Researcher: The target is a DUF3221 domain-containing protein from Clostridium, and the binder is an antibody Fv with a heavy chain (HC) and a light chain (LC), each numbered straight through from its first residue.

Target sequence: MCGCTKYELVGEVESTVTNKEYIKSSVTMIPMTISNGKTITTTMRPQINPEEYNIKLKYKNITTTINNKEVYESVETGDKLKVNYYITSNKKKEKIEWGGK

Starting binder, our first baseline: VH: EVQLLESGGGLVQPGGSLRLSCAASGFTFRLKRMNWVRQAPGKGLEWVSSIEVFFGSTYYADSLKGRFTISRDNSKNTLYLQMNSLRAEDTAVYYCARRQYHALDIWGQGTLVTVSS VL: QSVLTQPPSASGTPGQRVTISCTGTSSNLGDDSYVSWYQQLPGTAPKLLIYGNNKRPSGVPNRFSGSKSGTSASLAISGLRSEDFADYYCGTWDSSRSSVVFGGGTRLEIK

The predicted pose of the binder on its target:
Amino acid sequence: MCGCTKYELVGEVESTVTNKEYIKSSVTMIPMTISNGKTITTTMRPQINPEEYNIKLKYKNITTTINNKEVYESVETGDKLKVNYYITSNKKKEKIEWGGK
Amino acid sequence: EVQLLESGGGLVQPGGSLRLSCAASGFTFRLKRMNWVRQAPGKGLEWVSSIEVFFGSTYYADSLKGRFTISRDNSKNTLYLQMNSLRAEDTAVYYCARRQYHALDIWGQGTLVTVSS
Amino acid sequence: QSVLTQPPSASGTPGQRVTISCTGTSSNLGDDSYVSWYQQLPGTAPKLLIYGNNKRPSGVPNRFSGSKSGTSASLAISGLRSEDFADYYCGTWDSSRSSVVFGGGTRLEIK
């Protein structure tokens, strides 16, 4: 086992929804280089970026963003949402995570 | 098409108990916060209780804490209000209401609770 | 006692414009508050007229409008009709209790 610091669950806390942002799907064209040993050809291929239903949450000075359509549809800015609260064993880092489905 | 239908009201003696039900249809019930609001005869609207989504946290008007319990059954699309230790001042029409837009956007028709000897 | 103050009554004649006030404090009706308005026709359940201070749900005619300034909100009804006879309630959102705080109500009479 490495001596890495792990997040440990402290409990549930109430976060505040600070922002909601819908990002519609998009396509990004990405260059791809093909070589046959004599010539190098660059072509473009599509990368599909799916839509996102982003909700920004805050607890004290800790923030996180979740991507979840059902949560997005159920909350408004200023609402409370229960989240899991973690601290590392050395107590130097904290985080919150959405634990529901 | 979106509907809320309350039931379970009636005449009850002081100190008695009553359970109200609210049947929901036409929307995804488990994703909506729900409320009870009451209105005494000839009086204004008074918020009673609310229940959250997902983890189901509950909130109550201060004067009613400990006597009333809000609950929901998402598998039956039904909201409940258990009322214990009823008093004459609890006499009112009880409305079920859905929360949306930081407001109560859909209301049921109400069910009358009368607390009298 | 309601923390939001509404006049107990208002009146107007068909075709006129009337306003109904809702006054609170900076803590419950301030810059970041959400005001809603409800209509209750005689013998019926309340119906949402206005949310988010000035927005109308689908199906509410545009002769109903809401506004907010300072610690006060107003519901304006233009082109008054006899079917507008009802009680009107303002409400503000209380995020700490996940609830709506209601005003005392205003009875609108059409004369």

Modeller: Everything here is computed, the structures as well as the verdicts: each swap is judged by how a structure prediction scores the interface, and no assay has tested any of it.

Researcher: Round one is HC Leu31→Tyr + HC Phe54→His + HC Tyr101→Phe. What do the old residues touch?

Modeller: Leu31, in CDR-H1, packs against target Glu70. Phe54, in CDR-H2, lies on target Val71, Ser74, Leu81 and Trp98, while Tyr101, in CDR-H3, only grazes Glu76. Together the swaps are predicted to impair binding, so the baseline stays. The variant's modelled pose is too uncertain to read new contacts from. One plausible factor is that histidine is more polar than phenylalanine and suits a largely greasy patch less well, but the three swaps can't be separated.

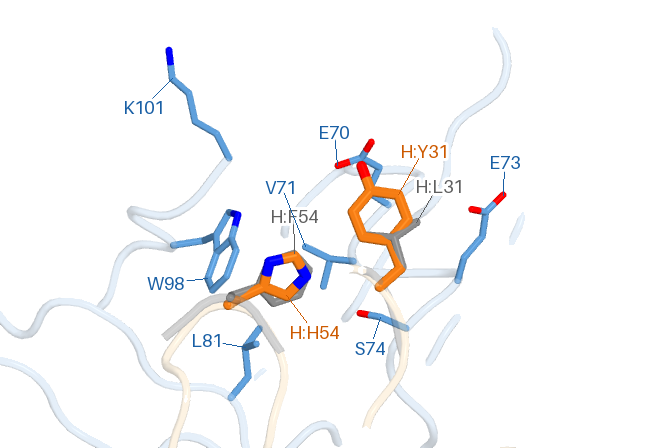
HC Phe54→His and HC Leu31→Tyr near target Glu70, Val71, Ser74 and Trp98, with the old side chains gray, the new ones orange and the target blue; the variant is laid onto the earlier design's pose. In every panel, a dashed line is a polar contact in that particular model; the text follows the consensus of the predictions, so the two can differ.

Researcher: Next, HC Arg33→Phe alone, also in CDR-H1. What is the arginine doing?

Modeller: Its side chain hydrogen-bonds to the backbone of target Ser74. With phenylalanine there, predicted binding is reduced, and the baseline is unchanged. No reliable pose comes with the variant. The likely reason is simple: a phenylalanine side chain can't form that hydrogen bond.

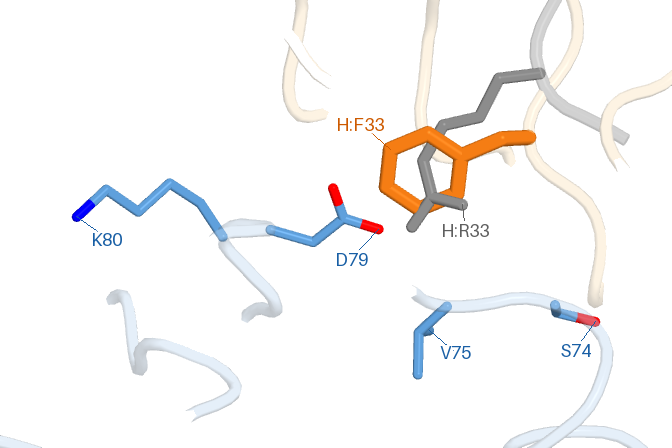
HC Arg33→Phe, with target Ser74, Val75, Asp79 and Lys80.

Researcher: Round three goes back to position 54: HC Phe54→Val + HC Tyr101→His + HC His102→Met. What does His102 contribute?

Modeller: His102, in CDR-H3, packs on target Glu76, and its side chain hydrogen-bonds to the backbone of Thr77. Phe54 and Tyr101 have the contacts already described. The trio is predicted to impair binding, and the baseline holds. Again the pose is not trustworthy. Valine covers less surface than phenylalanine, and methionine lacks histidine's hydrogen-bonding ability; either could matter, and this round can't say which.

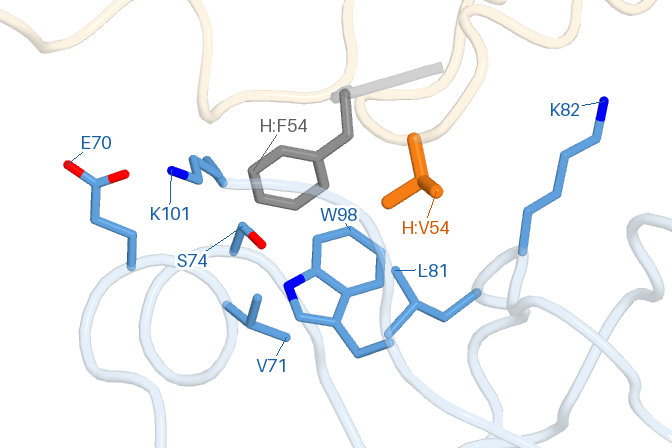
HC Phe54→Val beside target Val71, Ser74, Leu81 and Trp98, the variant laid onto the earlier design's pose.

Researcher: And HC Arg33→Gly + HC Phe54→Ile + LC Tyr34→Thr? The light-chain residue is in CDR-L1.

Modeller: LC Tyr34 comes only marginally close to target Thr77, so the two heavy-chain residues have more to lose. Predicted binding is reduced, and the baseline survives. No dependable pose emerges. Glycine has no side chain to replace arginine's hydrogen bond, and isoleucine isn't aromatic, though the blame can't be divided.

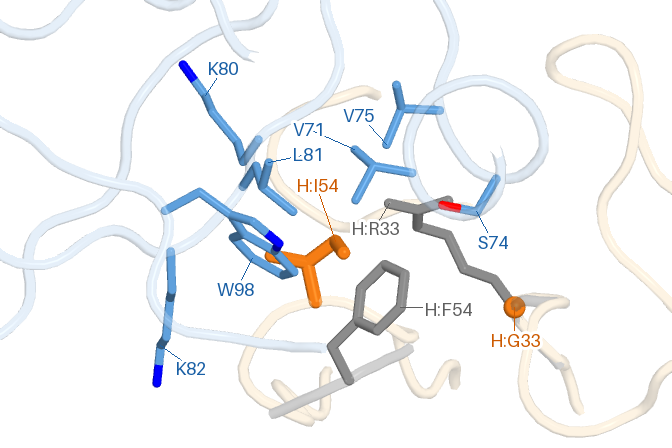
HC Phe54→Ile and HC Arg33→Gly around target Val71, Ser74, Leu81 and Trp98, the variant laid onto the earlier design's pose.

Researcher: What about a larger aromatic at the same place, HC Phe54→Trp, on its own?

Modeller: The phenylalanine it replaces covers target Val71, Ser74, Leu81 and Trp98. This swap is predicted to improve binding and becomes the baseline. Trp54 packs on Glu70, Val71, Leu81 and Trp98 and hydrogen-bonds to Ser74. Nearby, HC Leu31 gains packing on Glu73 and HC Val53 on Ser74, while HC Phe55 loses Trp98 and HC Ser57 loses its hydrogen bond to Lys82. Tryptophan probably helps by pairing a broad aromatic surface with a polar group.

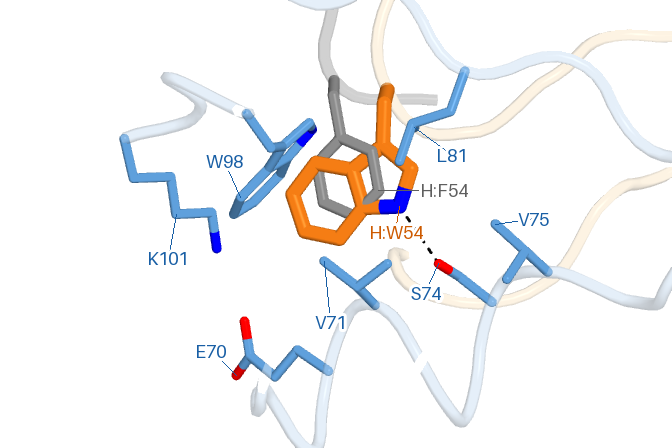
HC Phe54→Trp among target Glu70, Val71, Ser74, Leu81 and Trp98.

Researcher: Staying in CDR-H2, the next swap is HC Phe55→Glu. What does Phe55 touch now?

Modeller: Only target Lys82, which it packs against. With glutamate, predicted binding is improved, and the baseline moves again. Glu55 still packs on Lys82, and its side chain also hydrogen-bonds to that residue's backbone; the only listed loss is HC Val53's packing on Ser74. A negative charge beside a lysine is a reasonable explanation.

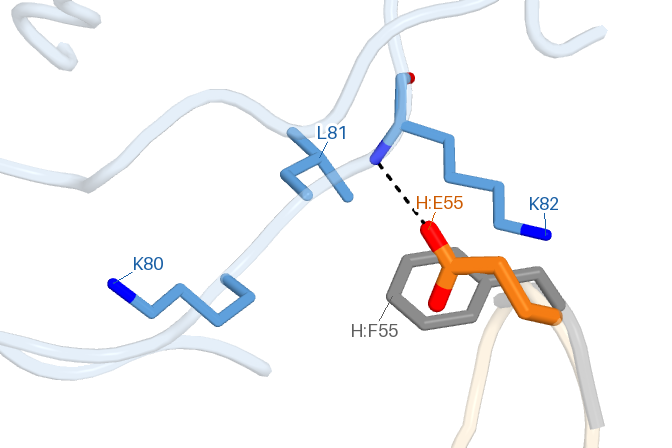
HC Phe55→Glu facing target Lys80, Leu81 and Lys82.

Researcher: Now HC Arg30→Lys + HC Leu31→Ser + HC His102→Arg. What is at stake?

Modeller: Arg30 forms a salt bridge with target Glu70, and Leu31 packs on Glu70 and Glu73. His102 packs on Glu76, hydrogen-bonds to it through both backbone and side chain, and reaches the backbone of Thr77. The combination is predicted to impair binding badly, so the baseline stays. The pose can't be trusted. Charge alone doesn't explain the drop, since lysine and arginine are both positive and the neighbours are acidic. Serine's smaller side chain may cost some packing, but no single swap can be blamed.

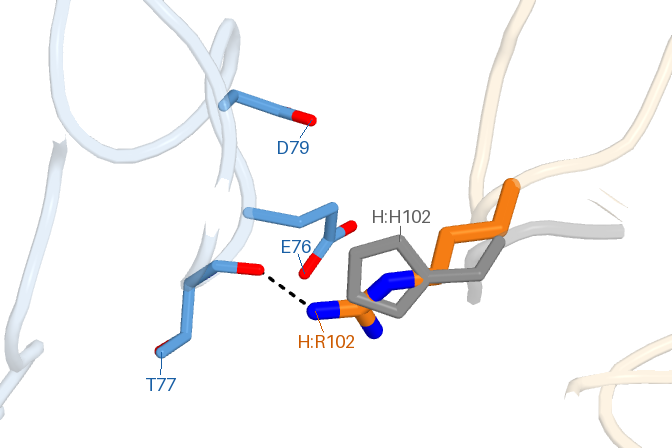
HC His102→Arg near target Glu76, Thr77 and Asp79.

Researcher: Over to the light chain: LC Ser95→His, in CDR-L3.

Modeller: Ser95 just brushes target Gly78. Predicted binding is essentially unchanged, and the baseline is kept. His95 makes no lasting contact with the target, which fits a position that contributes little here.

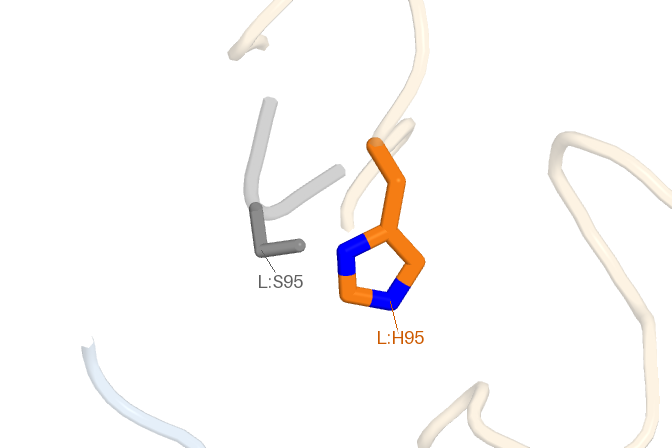
LC Ser95→His, with the old binder laid onto the new pose and no target residue close enough to be drawn.

Researcher: Round nine is HC Arg33→Ser + HC Glu55→Leu + LC Ser95→Asp. What do the first two hold at this point?

Modeller: Arg33 hydrogen-bonds to the backbone of target Ser74 and now also forms a salt bridge with Asp79. Glu55 has its Lys82 contacts, and LC Ser95 still barely meets Gly78. The set is predicted to improve binding and becomes the baseline.

Ser33 has no steady contact, but Leu55 packs on Lys80, Leu81 and Lys82, and LC Asp95 packs on Gly78. HC Val53 regains Ser74, HC Arg99 hydrogen-bonds to the backbone of Ser74, and HC Leu31 loses Glu73. One blemish appears: HC Glu52 sits near Asp79, negative beside negative. Leucine's nonpolar surface may suit Leu81, but the gain belongs to the set.

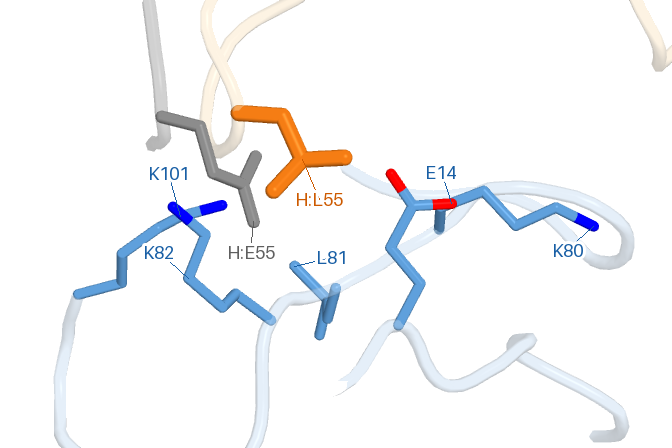
HC Glu55→Leu over target Lys80, Leu81 and Lys82.

Researcher: Then HC Trp54→Phe + HC Leu55→Phe + LC Asp95→His?

Modeller: The residues being replaced are the tryptophan with its Ser74 hydrogen bond, the leucine across Lys80, Leu81 and Lys82, and the aspartate on Gly78. Binding is predicted to be far weaker, and the baseline stands. Phe54 packs on Val71, Ser74, Val75, Leu81 and Trp98, Phe55 touches only Lys82, and LC His95 stays on Gly78. HC His102 also loses a hydrogen bond to Thr77. Narrower contact at 55 and the lost hydrogen bond at 54 are both candidates.

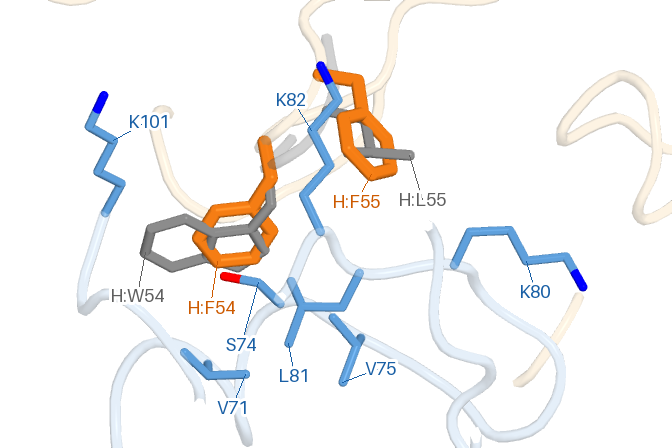
HC Trp54→Phe and HC Leu55→Phe around target Val71, Ser74, Lys80, Leu81 and Lys82.

Researcher: Can HC Trp54→Phe be taken alone?

Modeller: Yes, and it puts the same tryptophan contacts at risk: Glu70, Val71, Leu81 and Trp98, plus the hydrogen bond to Ser74. By itself, this swap is predicted to impair binding severely. The baseline keeps Trp54. The pose is unclear, but phenylalanine can't replace tryptophan's side-chain hydrogen bond, which may be part of the cost in this setting.

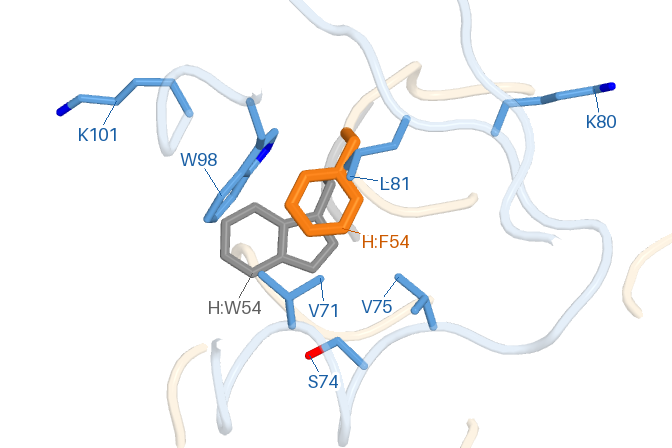
HC Trp54→Phe with target Val71, Ser74, Leu81 and Trp98.

Researcher: And its neighbour alone, HC Leu55→Ser?

Modeller: Leu55 spans target Lys80, Leu81 and Lys82. Predicted binding is sharply reduced, and the leucine stays in the baseline. Ser55 packs only on Lys80. A small polar side chain probably covers too little of this surface.

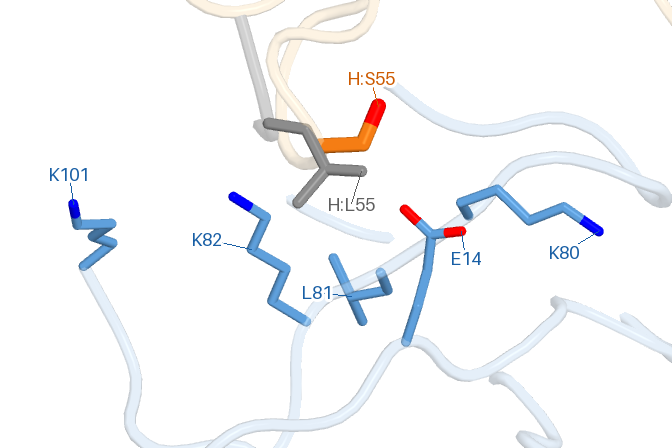
HC Leu55→Ser near target Lys80, Leu81 and Lys82.

Researcher: Next comes HC Ser33→Arg + HC Glu52→Asn + HC Trp54→Phe, all on the heavy chain.

Modeller: Ser33 touches nothing steadily, Glu52 is the residue crowding target Asp79 with like charge, and Trp54 has the contacts just discussed. Together they are predicted to improve binding, and all three enter the baseline.

The modelled pose shifts. The side chain of Arg33 hydrogen-bonds to the backbone of Glu73 and Ser74 and packs on Ser74 and Glu76. Asn52 hydrogen-bonds to the backbone of Ser74, and Phe54 packs on Glu70, Val71, Ser74 and Lys101. HC Lys32 loses a hydrogen bond to the backbone of Glu73. Removing the negative charge at 52 is a plausible help, but credit stays with the trio. The same phenylalanine fared very differently alone, so its neighbours seem to matter.

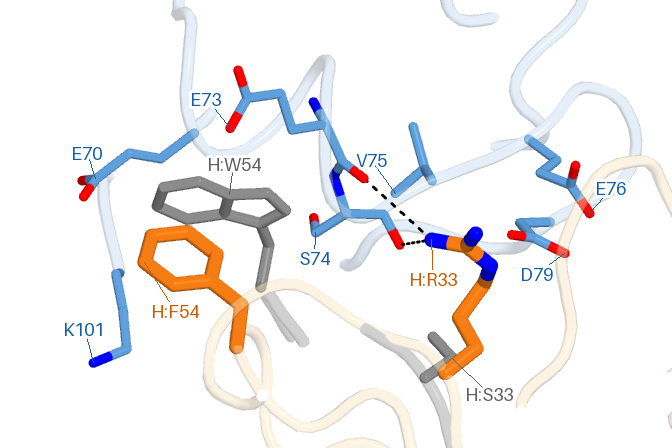
HC Trp54→Phe and HC Ser33→Arg near target Glu70, Glu73, Ser74 and Glu76, with the old binder laid onto the new pose.

Researcher: Now a single swap in CDR-H3, HC His102→Phe.

Modeller: His102 packs on target Glu76 and hydrogen-bonds to it through its backbone; its side chain hydrogen-bonds to Thr77, backbone included. Phenylalanine is predicted to impair binding strongly, so histidine stays in the baseline. Phe102 keeps both Glu76 contacts but loses the Thr77 hydrogen bonds, which its nonpolar side chain can't make.

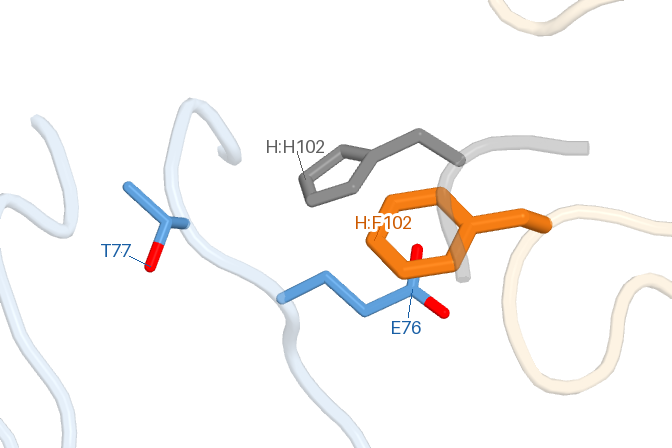
HC His102→Phe beside target Glu76 and Thr77.

Researcher: And HC Arg30→Asn?

Modeller: Arg30 holds its salt bridge with target Glu70. Predicted binding is reduced, and the baseline is unchanged. Asn30 finds no steady contact; being uncharged, it can't form a salt bridge.

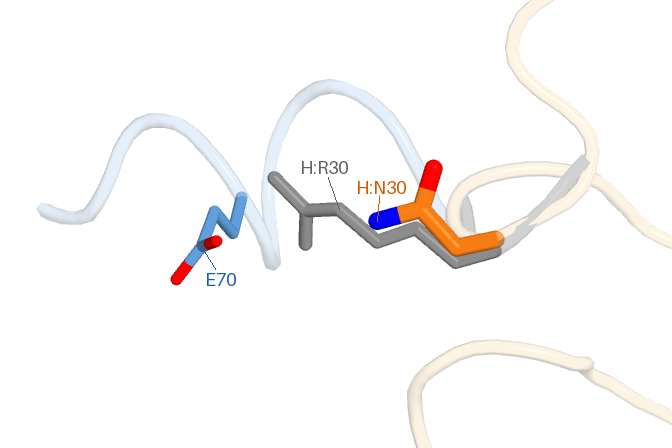
HC Arg30→Asn opposite target Glu70.

Researcher: Which design stands at the end?

Modeller: The one from the Ser33→Arg + Glu52→Asn + Trp54→Phe round, predicted to bind far better than the start.

Final binder: VH: EVQLLESGGGLVQPGGSLRLSCAASGFTFRLKRMNWVRQAPGKGLEWVSSINVFLGSTYYADSLKGRFTISRDNSKNTLYLQMNSLRAEDTAVYYCARRQYHALDIWGQGTLVTVSS VL: QSVLTQPPSASGTPGQRVTISCTGTSSNLGDDSYVSWYQQLPGTAPKLLIYGNNKRPSGVPNRFSGSKSGTSASLAISGLRSEDFADYYCGTWDDSRSSVVFGGGTRLEIK

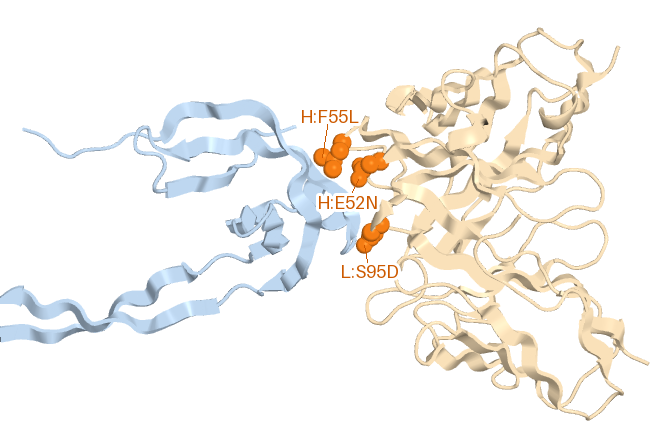
The whole final complex, with the target pale blue, the binder pale orange and the side chains that differ from the start as orange spheres.

Researcher: How does it differ from the start, and what does this target want from a binder?

Modeller: Positions 33 and 54 are back to their original arginine and phenylalanine. The net changes are HC Glu52→Asn, HC Phe55→Leu and LC Ser95→Asp.

The predictions favor positive charge against the target's acidic stretch. HC Arg30 pairs with Glu70, and losing that charge costs predicted binding. HC Arg99 bridges Glu76 and Asp79, though it is never varied. At HC 33, arginine's hydrogen bonds look useful, yet serine also appears in an improved set, so the need depends on context. Glutamate at HC 52, close to Asp79, is best avoided; asparagine looks better, though it is never tested alone.

HC 54 wants a large aromatic, with tryptophan or phenylalanine preferred according to the surroundings. Histidine, valine and isoleucine all fare worse there, though only in combinations. At HC 55, leucine suits the Lys80 to Lys82 strand and serine is a poor substitute; glutamate also beats the original phenylalanine. HC 102 wants histidine for Thr77. HC Leu31 and LC Asp95 remain tentative, because no round isolates either one.